A phenylalanine, lying just past the end of a helix, marks the hydrophobic end of this site on the Stage 0 sporulation protein A homolog from Bacillota. The binder is a helical minibinder of 67 residues. All structures and outcomes here are computed, not measured.

Target sequence: MNIALCAAFLEEDIWESRLLAATFPQKFEITECNSPRGLLSMLELKPFSLLVIVLNGVAGLEAVRQLRQKAPDVPILWISDEDYSLFGYQYHVNRFLRRPVSDMELREAITSCLPMGKEGVENEKNCIM

Starting binder sequence: SKEMAEKIKSLYSLYQRRKKERPSRFDERLQRRILSLLALLEKARKKGNSEFLAYVAQKLKNIIERA

In silico complex, binder last:
């Protein structure tokens, strides 16, 4: 199962680590898309179970708008520096979070976005970073 | 914990060897990712989380070998 991560260049490694800890013991492949354009292209190449967008400001807003247009059914977790929750509703994102995001909040958000996570969650203790 | 530390050292050695063999395959972005995952492994080792360490270790091994 695949998760797409789109985050700023300097943050993508940190968020990959956080996603690995937050999804364990579920085994996801994390595809780091270095830009929204790269993620839009990857949507044509393989299926994703979740799109995790960690972009500040209007760049994040525009990315989410375009992604929802191209992938109407794929769950989106959107993390940003401003309160864009009304736009999250408008673009049907599954969860919007404003920074800072705790490890517990991240795990809960991912679980709510993933069909398998809701049915197969055994223990939330797996977030032990 | 000795086994965890040896596994991390082994992965670091694999990374350095593969980078030396095929340097053009290891651009700056990939190298940063590899080092970040090694740091995550050290964090898992310090917390004694052997199952998570094994999981991340296998992912890191695959990333290095696929490069």
């Amino acid at each position: 199962m695949n998760i797409a991560l789109c985050a700023a260049f300097l943050e993508e490694d940190i968020w990959e680590s956080r996603l690995l800890a937050a999804t364990f013991p579920q085994k996801f492949e994390i595809t780091e898309c270095n830009s929204p354009r790269g993620l839009l292209s990857m949507l044509e190449l393989k299926p994703f179970s979740l799109l995790v967008i960690v972009l500040n400001g209007v760049a994040g807003l525009e990315a989410v708008r375009q992604l929802r247009q191209k992938a109407p059914d794929v769950p989106i977790l959107w993390i940003s520096d401003e309160d864009y929750s009304l736009f999250g509703y408008q673009y049907h994102v599954n969860r919007f979070l404003r920074r800072p995001v705790s490890d517990m909040e991240l795990r809960e958000a991912i679980t709510s976005c993933l069909p398998m996570g809701k049915e197969g969650v055994e223990n939330e203790k797996n977030c032990i970073m | 914990s000795k086994e965890m530390a040896e596994k991390i050292k082994s992965l670091y050695s694999l990374y350095q060897r593969r980078k030396k063999e095929r340097p053009s395959r290891f651009d700056e972005r990939l190298q940063r990712r590899i080092l970040s995952l090694l740091a995550l492994l050290e964090k898992a080792r310090k917390k004694g989380n052997s199952e998570f360490l094994a999981y991340v270790a296998q992912k890191l091994k695959n990333i290095i070998e696929r490069a």

That phenylalanine, target Phe24, forms a patch with Leu20 and Ala21 that meets the binder's third helix. The binder's second helix faces the target's Phe9 and acidic Glu12, Asp13, Glu16 and Glu32. Each trial mutates the working design, meaning the best so far, and only improvements are carried forward.

## Trial 1: positions 29 and 32

The variant with p.Arg29His and p.Arg32Tyr is likely to bind far less avidly than the starting design. Both arginines, on helix 2, lie against target Phe9, with Arg29 forming a salt bridge to Glu12 and Arg32 to Asp13. The variant cannot be placed reliably, plausibly because the largely neutral rings cannot replace those charges.

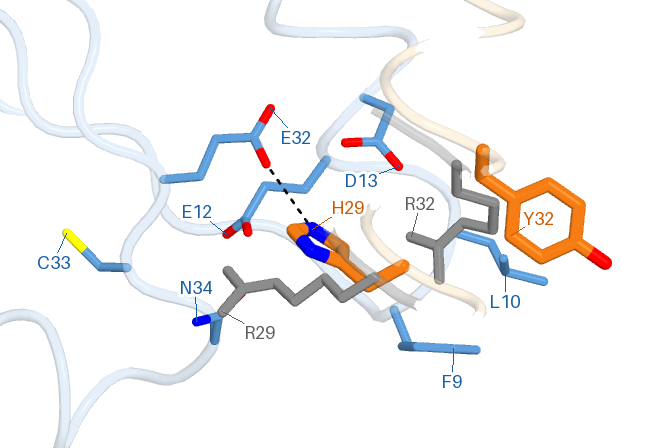
Mutations p.Arg29His and p.Arg32Tyr near target Phe9, Glu12 and Asp13, with old side chains gray, new ones orange and target residues blue. Here and below, any dashes link polar atoms that lie close in one sampled model; the text counts only contacts that most of the models share.

## Trial 2: positions 29 and 37

Predicted consequence of p.Arg29Glu with p.Leu37Gln: greatly weakened binding. Binder Leu37 only grazes target Glu16 and Leu20, whereas Arg29 pairs with Glu12. Reversing that charge probably causes repulsion, although no dependable complex emerges and the mutations are not separated.

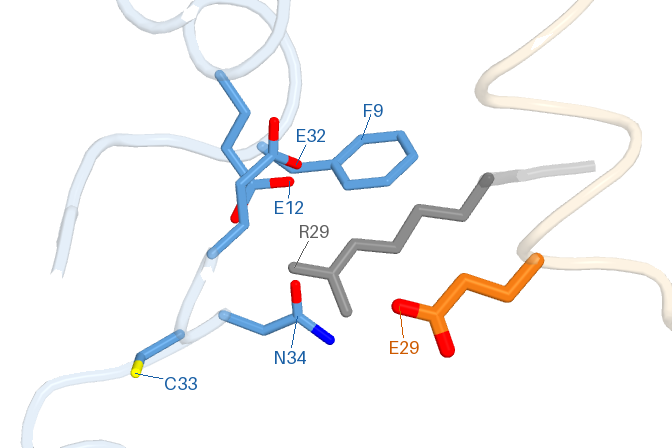
Mutation p.Arg29Glu beside target Phe9, Glu12 and Glu32.

## Trial 3: positions 50 and 59

The binder with p.Ser50Glu and p.Lys59Tyr is expected to bind more avidly than the working design. On helix 3, Lys59 touches target Leu20 and hydrogen-bonds to the Phe28 backbone. Tyr59 keeps Leu20 and exchanges the backbone bond for packing and a hydrogen bond with Glu16, while binder Arg32 gains packing against Asp13. Position 50 makes no lasting contact either way, so the tyrosine is the likelier contributor. Both mutations are kept.

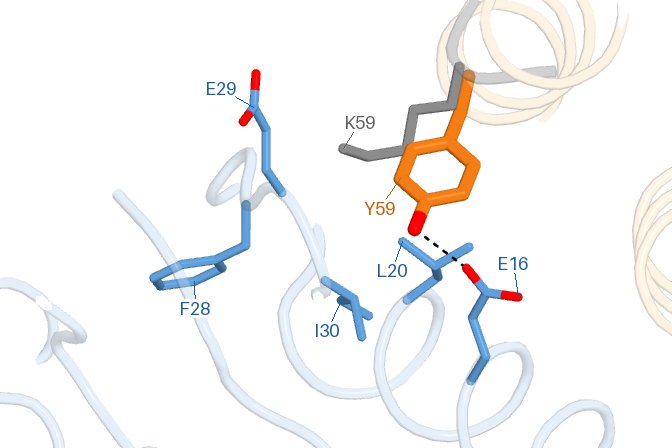
Mutation p.Lys59Tyr with target Glu16, Leu20 and Phe28.

## Trial 4: positions 55 and 59

The variant with p.Tyr55Asp and p.Tyr59Phe is likely to bind much less avidly than the working design. Binder Tyr55 covers target Leu20, Phe24 and Lys27, a surface that seems ill suited to a short, charged aspartate. Phe59 also lacks the hydroxyl for bonding to Glu16. The variant's placement is uncertain, and either loss could matter.

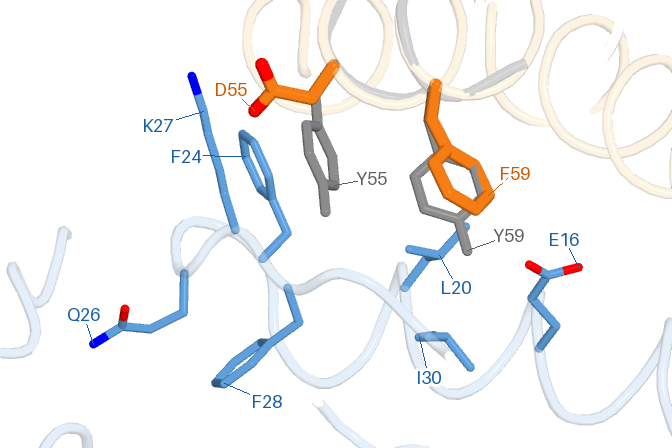
Mutations p.Tyr55Asp and p.Tyr59Phe, laid onto the earlier pose, near target Glu16, Leu20 and Phe24.

## Trial 5: positions 43 and 52

Modelled consequence of p.Lys43Tyr with p.Phe52Thr: much weaker binding. Binder Lys43 has no stable target partner, but Phe52 rests on Leu20, Ala21 and Phe24. Threonine is probably too small and polar to cover that patch, and no convincing binding mode appears.

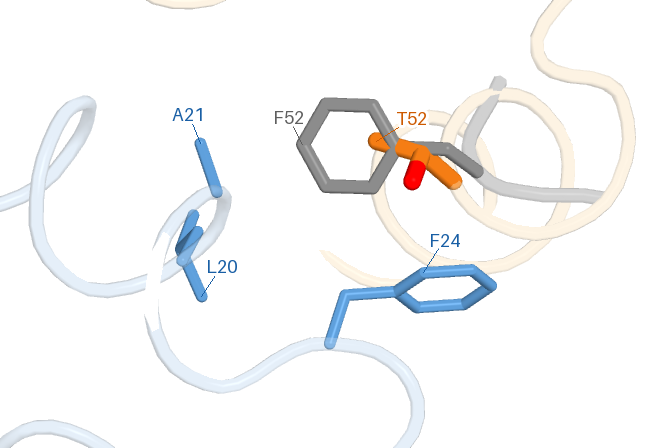
Mutation p.Phe52Thr, overlaid on the earlier pose, with target Leu20, Ala21 and Phe24.

## Trial 6: positions 52 and 59

With p.Phe52Leu and p.Tyr59Lys, the binder is expected to hold the target far less avidly than the working design. Both lost rings touch target Leu20, and the variant has no well-defined position. Since the starting design accommodates Lys59, suspicion falls mainly on Leu52.

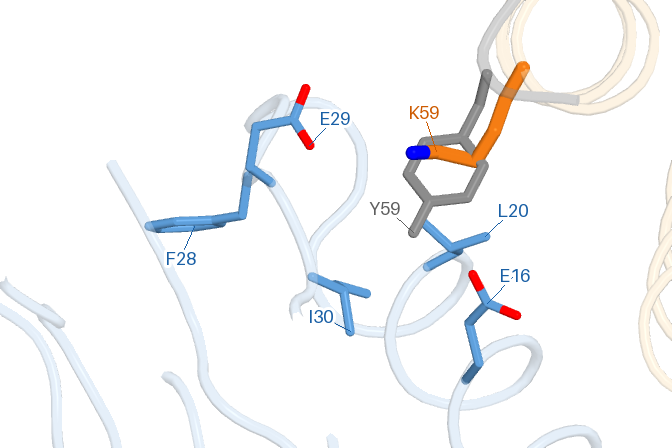
Mutation p.Tyr59Lys near target Glu16, Leu20 and Phe28.

## Trial 7: positions 14 and 52

The variant with p.Leu14Phe and p.Phe52Leu is likely to bind far less avidly than the working design. It too lacks a trustworthy complex, suggesting that hydrophobicity alone cannot replace the ring against target Phe24. Binder Leu14, on helix 1, makes no persistent target contact, though enlarging it could disturb the fold.

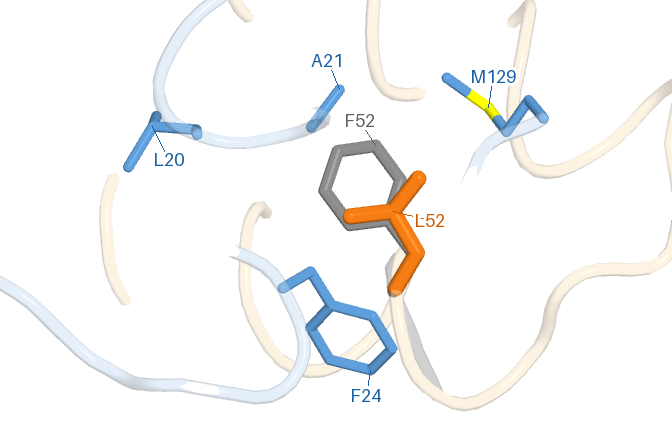
Mutation p.Phe52Leu beside target Leu20, Ala21 and Phe24.

## Trial 8: positions 51 and 55

Predicted consequence of p.Glu51Asp with p.Tyr55Met: sharply weakened binding. Both original residues touch target Phe24, and Tyr55 also reaches Leu20, Lys27 and the Phe28 backbone. Flexible methionine may substitute poorly for a flat ring, but there is no reliable model to confirm this.

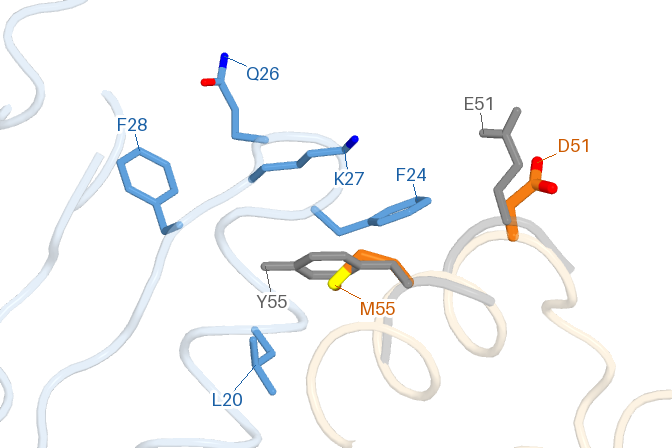
Mutations p.Glu51Asp and p.Tyr55Met with target Leu20, Phe24 and Lys27.

## Trial 9: positions 37 and 52

The binder with p.Leu37Phe and p.Phe52Val is expected to bind much less avidly than the working design. Leu37 skims target Glu16, Ser17 and Leu20, where a ring might crowd the interface, while valine probably falls short of the patch that Phe52 covers. How the variant sits remains unresolved.

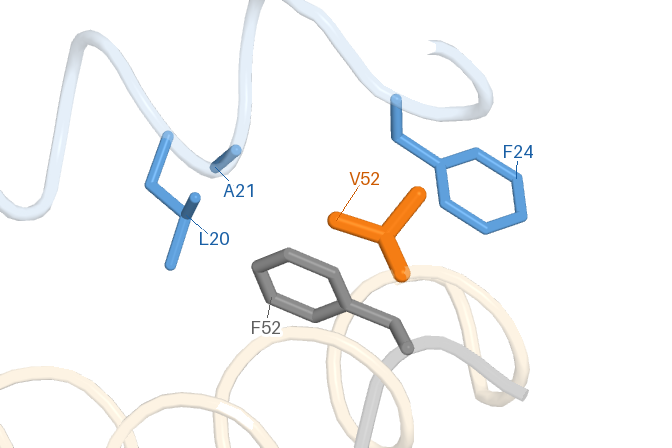
Mutation p.Phe52Val near target Leu20, Ala21 and Phe24.

## Trial 10: positions 29 and 33

The variant with p.Arg29Phe and p.Arg33Asn is likely to bind far less avidly than the working design. Binder Arg29 pairs with target Glu12, and Arg33 with Glu16 and Glu32. Neutral replacements cannot form these salt bridges, which may be why no credible complex is found.

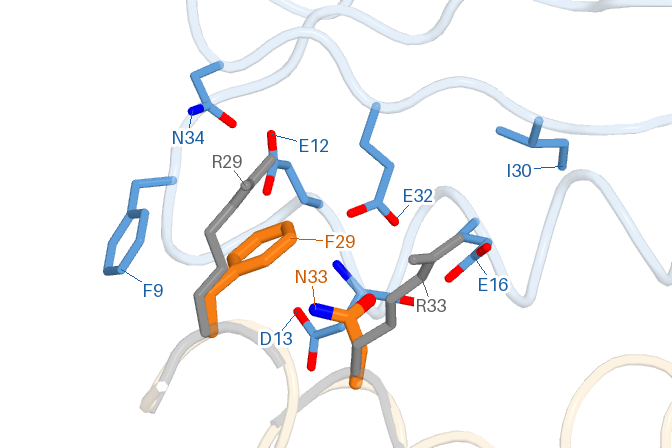
Mutations p.Arg29Phe and p.Arg33Asn, superimposed on the earlier pose, with target Glu12, Glu16 and Glu32.

## Trial 11: positions 32 and 51

Computed consequence of p.Arg32Lys with p.Glu51Asp: strengthened binding. Lys32 retains the arginine's contacts with target Phe9 and Asp13 and adds a salt bridge to Glu12, perhaps because its compact charged tip fits between the acids. Asp51 touches Phe24 as the glutamate does, which points to Met55 as the problem in trial 8. Both mutations enter the working design.

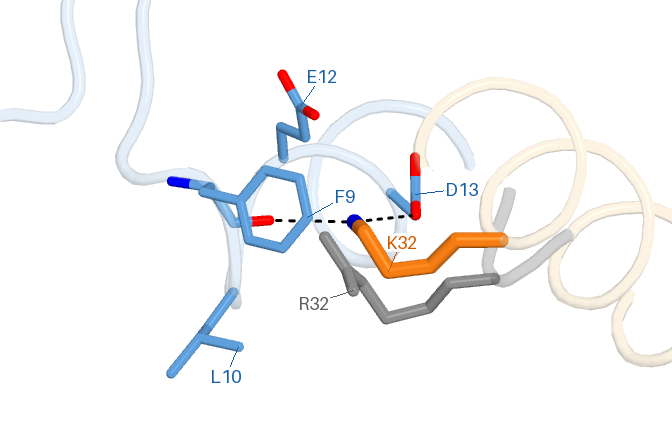
Mutation p.Arg32Lys beside target Phe9, Glu12 and Asp13.

## Trial 12: position 32

The binder with p.Lys32Arg is expected to bind less avidly than the working design. Arginine still bridges to target Asp13 and touches Phe9, but loses the Glu12 bridge, the Phe9 backbone bond and packing on Asp13. This lone reversion supports crediting lysine for the preceding gain.

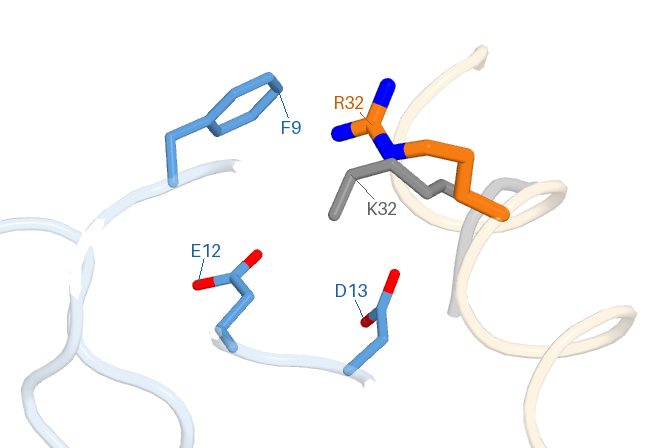
Mutation p.Lys32Arg with target Phe9, Glu12 and Asp13.

## Trial 13: positions 32 and 33

The variant with p.Lys32Arg and p.Arg33Lys is likely to bind far less avidly than the working design. Position 32 repeats its losses. Lys33 keeps the salt bridge to target Glu32 but gives up packing there, along with the Glu16 bridge and a bond to the Ile30 backbone. The steeper decline suggests that position 33 needs arginine's longer reach and branched head.

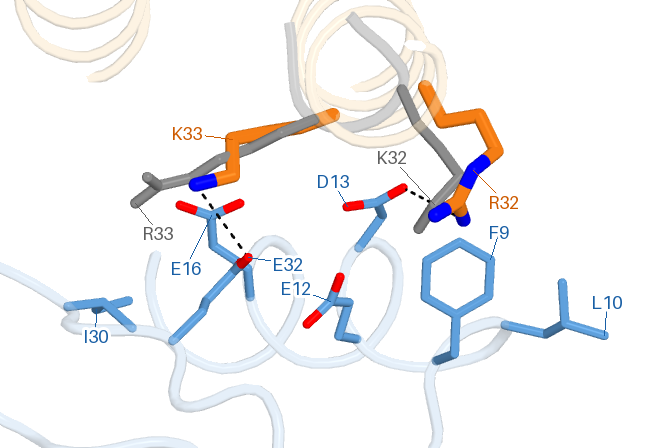
Mutations p.Lys32Arg and p.Arg33Lys near target Asp13, Glu16, Ile30 and Glu32.

## Trial 14: position 29

Predicted consequence of p.Arg29Asn: greatly weakened binding. The shorter, neutral asparagine still touches target Phe9 but loses the Glu12 salt bridge, the Glu32 backbone bond and contact with Asn34. Binder Lys32 also loses its Glu12 bridge, so Arg29 appears to support the surrounding network.

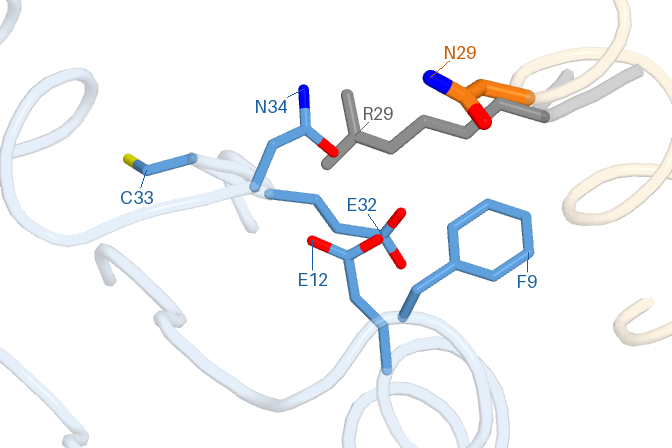
Mutation p.Arg29Asn with target Phe9, Glu12, Glu32 and Asn34.

## Trial 15: position 66

The binder with p.Arg66Leu is expected to bind about as avidly as the working design. A salt bridge from the end of helix 3 to target Glu29 disappears with nothing replacing it, so this peripheral pairing seems to contribute little. Arg66 stays.

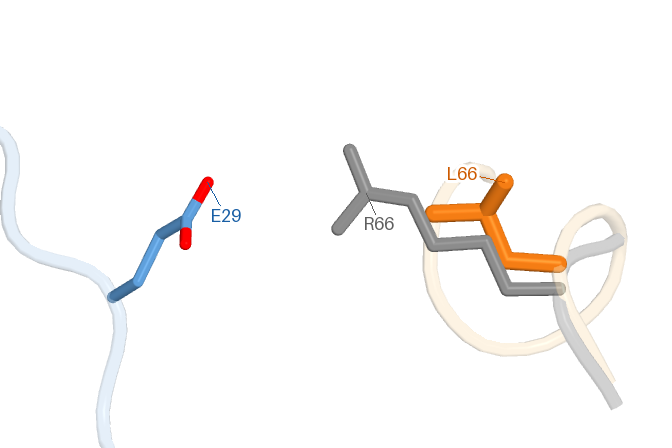
Mutation p.Arg66Leu near target Glu29.

## Trial 16: position 55

The p.Tyr55Phe variant is likely to bind far more avidly than the working design. The ring stays against target Leu20, Phe24 and Lys27 but loses its hydrogen bond to the Phe28 backbone, while binder Tyr59 gains one to the Ile30 backbone. Removing the hydroxyl may let helix 3 settle more favorably. The mutation is kept.

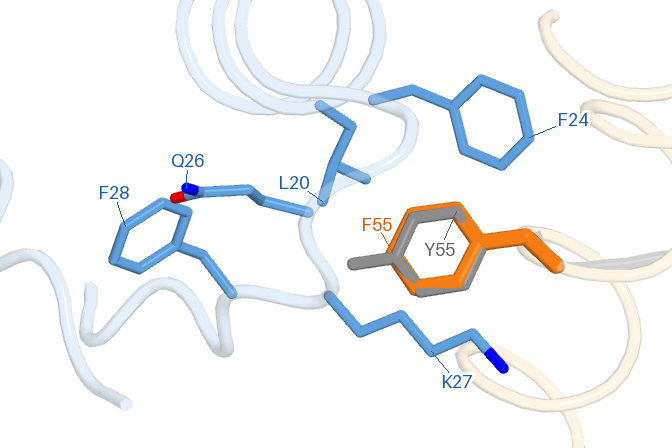
Mutation p.Tyr55Phe with target Leu20, Phe24, Lys27 and Phe28.

## The resulting design

The best design combines p.Arg32Lys, p.Ser50Glu, p.Glu51Asp, p.Tyr55Phe and p.Lys59Tyr, and is predicted to bind far better than the start.

Final binder sequence: SKEMAEKIKSLYSLYQRRKKERPSRFDERLQKRILSLLALLEKARKKGNEDFLAFVAQYLKNIIERA

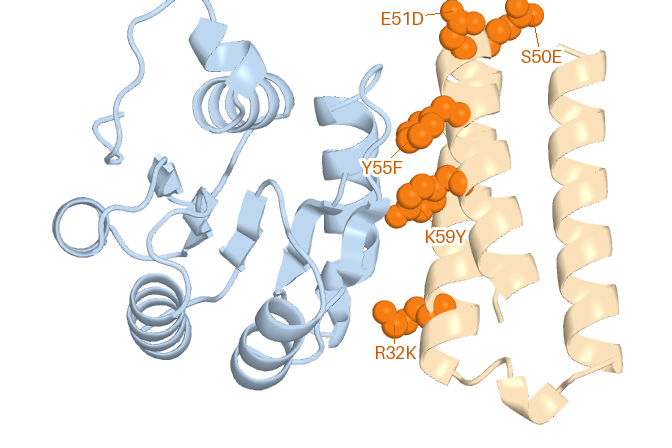
The final complex, with the target pale blue, the binder pale orange and side chains that differ from the start as orange spheres.

## What the target wants

On binder helix 2, the predictions favor particular positive side chains: Arg29 for target Glu12 and the Glu32 backbone, Lys32 for Glu12 and Asp13, and Arg33 for Glu16 and Glu32. On helix 3 they favor aromatics: Phe52 and Phe55 over target Leu20 and Phe24, and probably Tyr59, which both packs and hydrogen-bonds. Either acid appears acceptable at binder position 51, and Arg66 seems dispensable.

The predictions argue against neutral or acidic residues at position 29, and against treating lysine and arginine as interchangeable at 32 and 33. They also disfavor non-aromatic residues at 52 and 55, although that evidence comes entirely from paired mutations.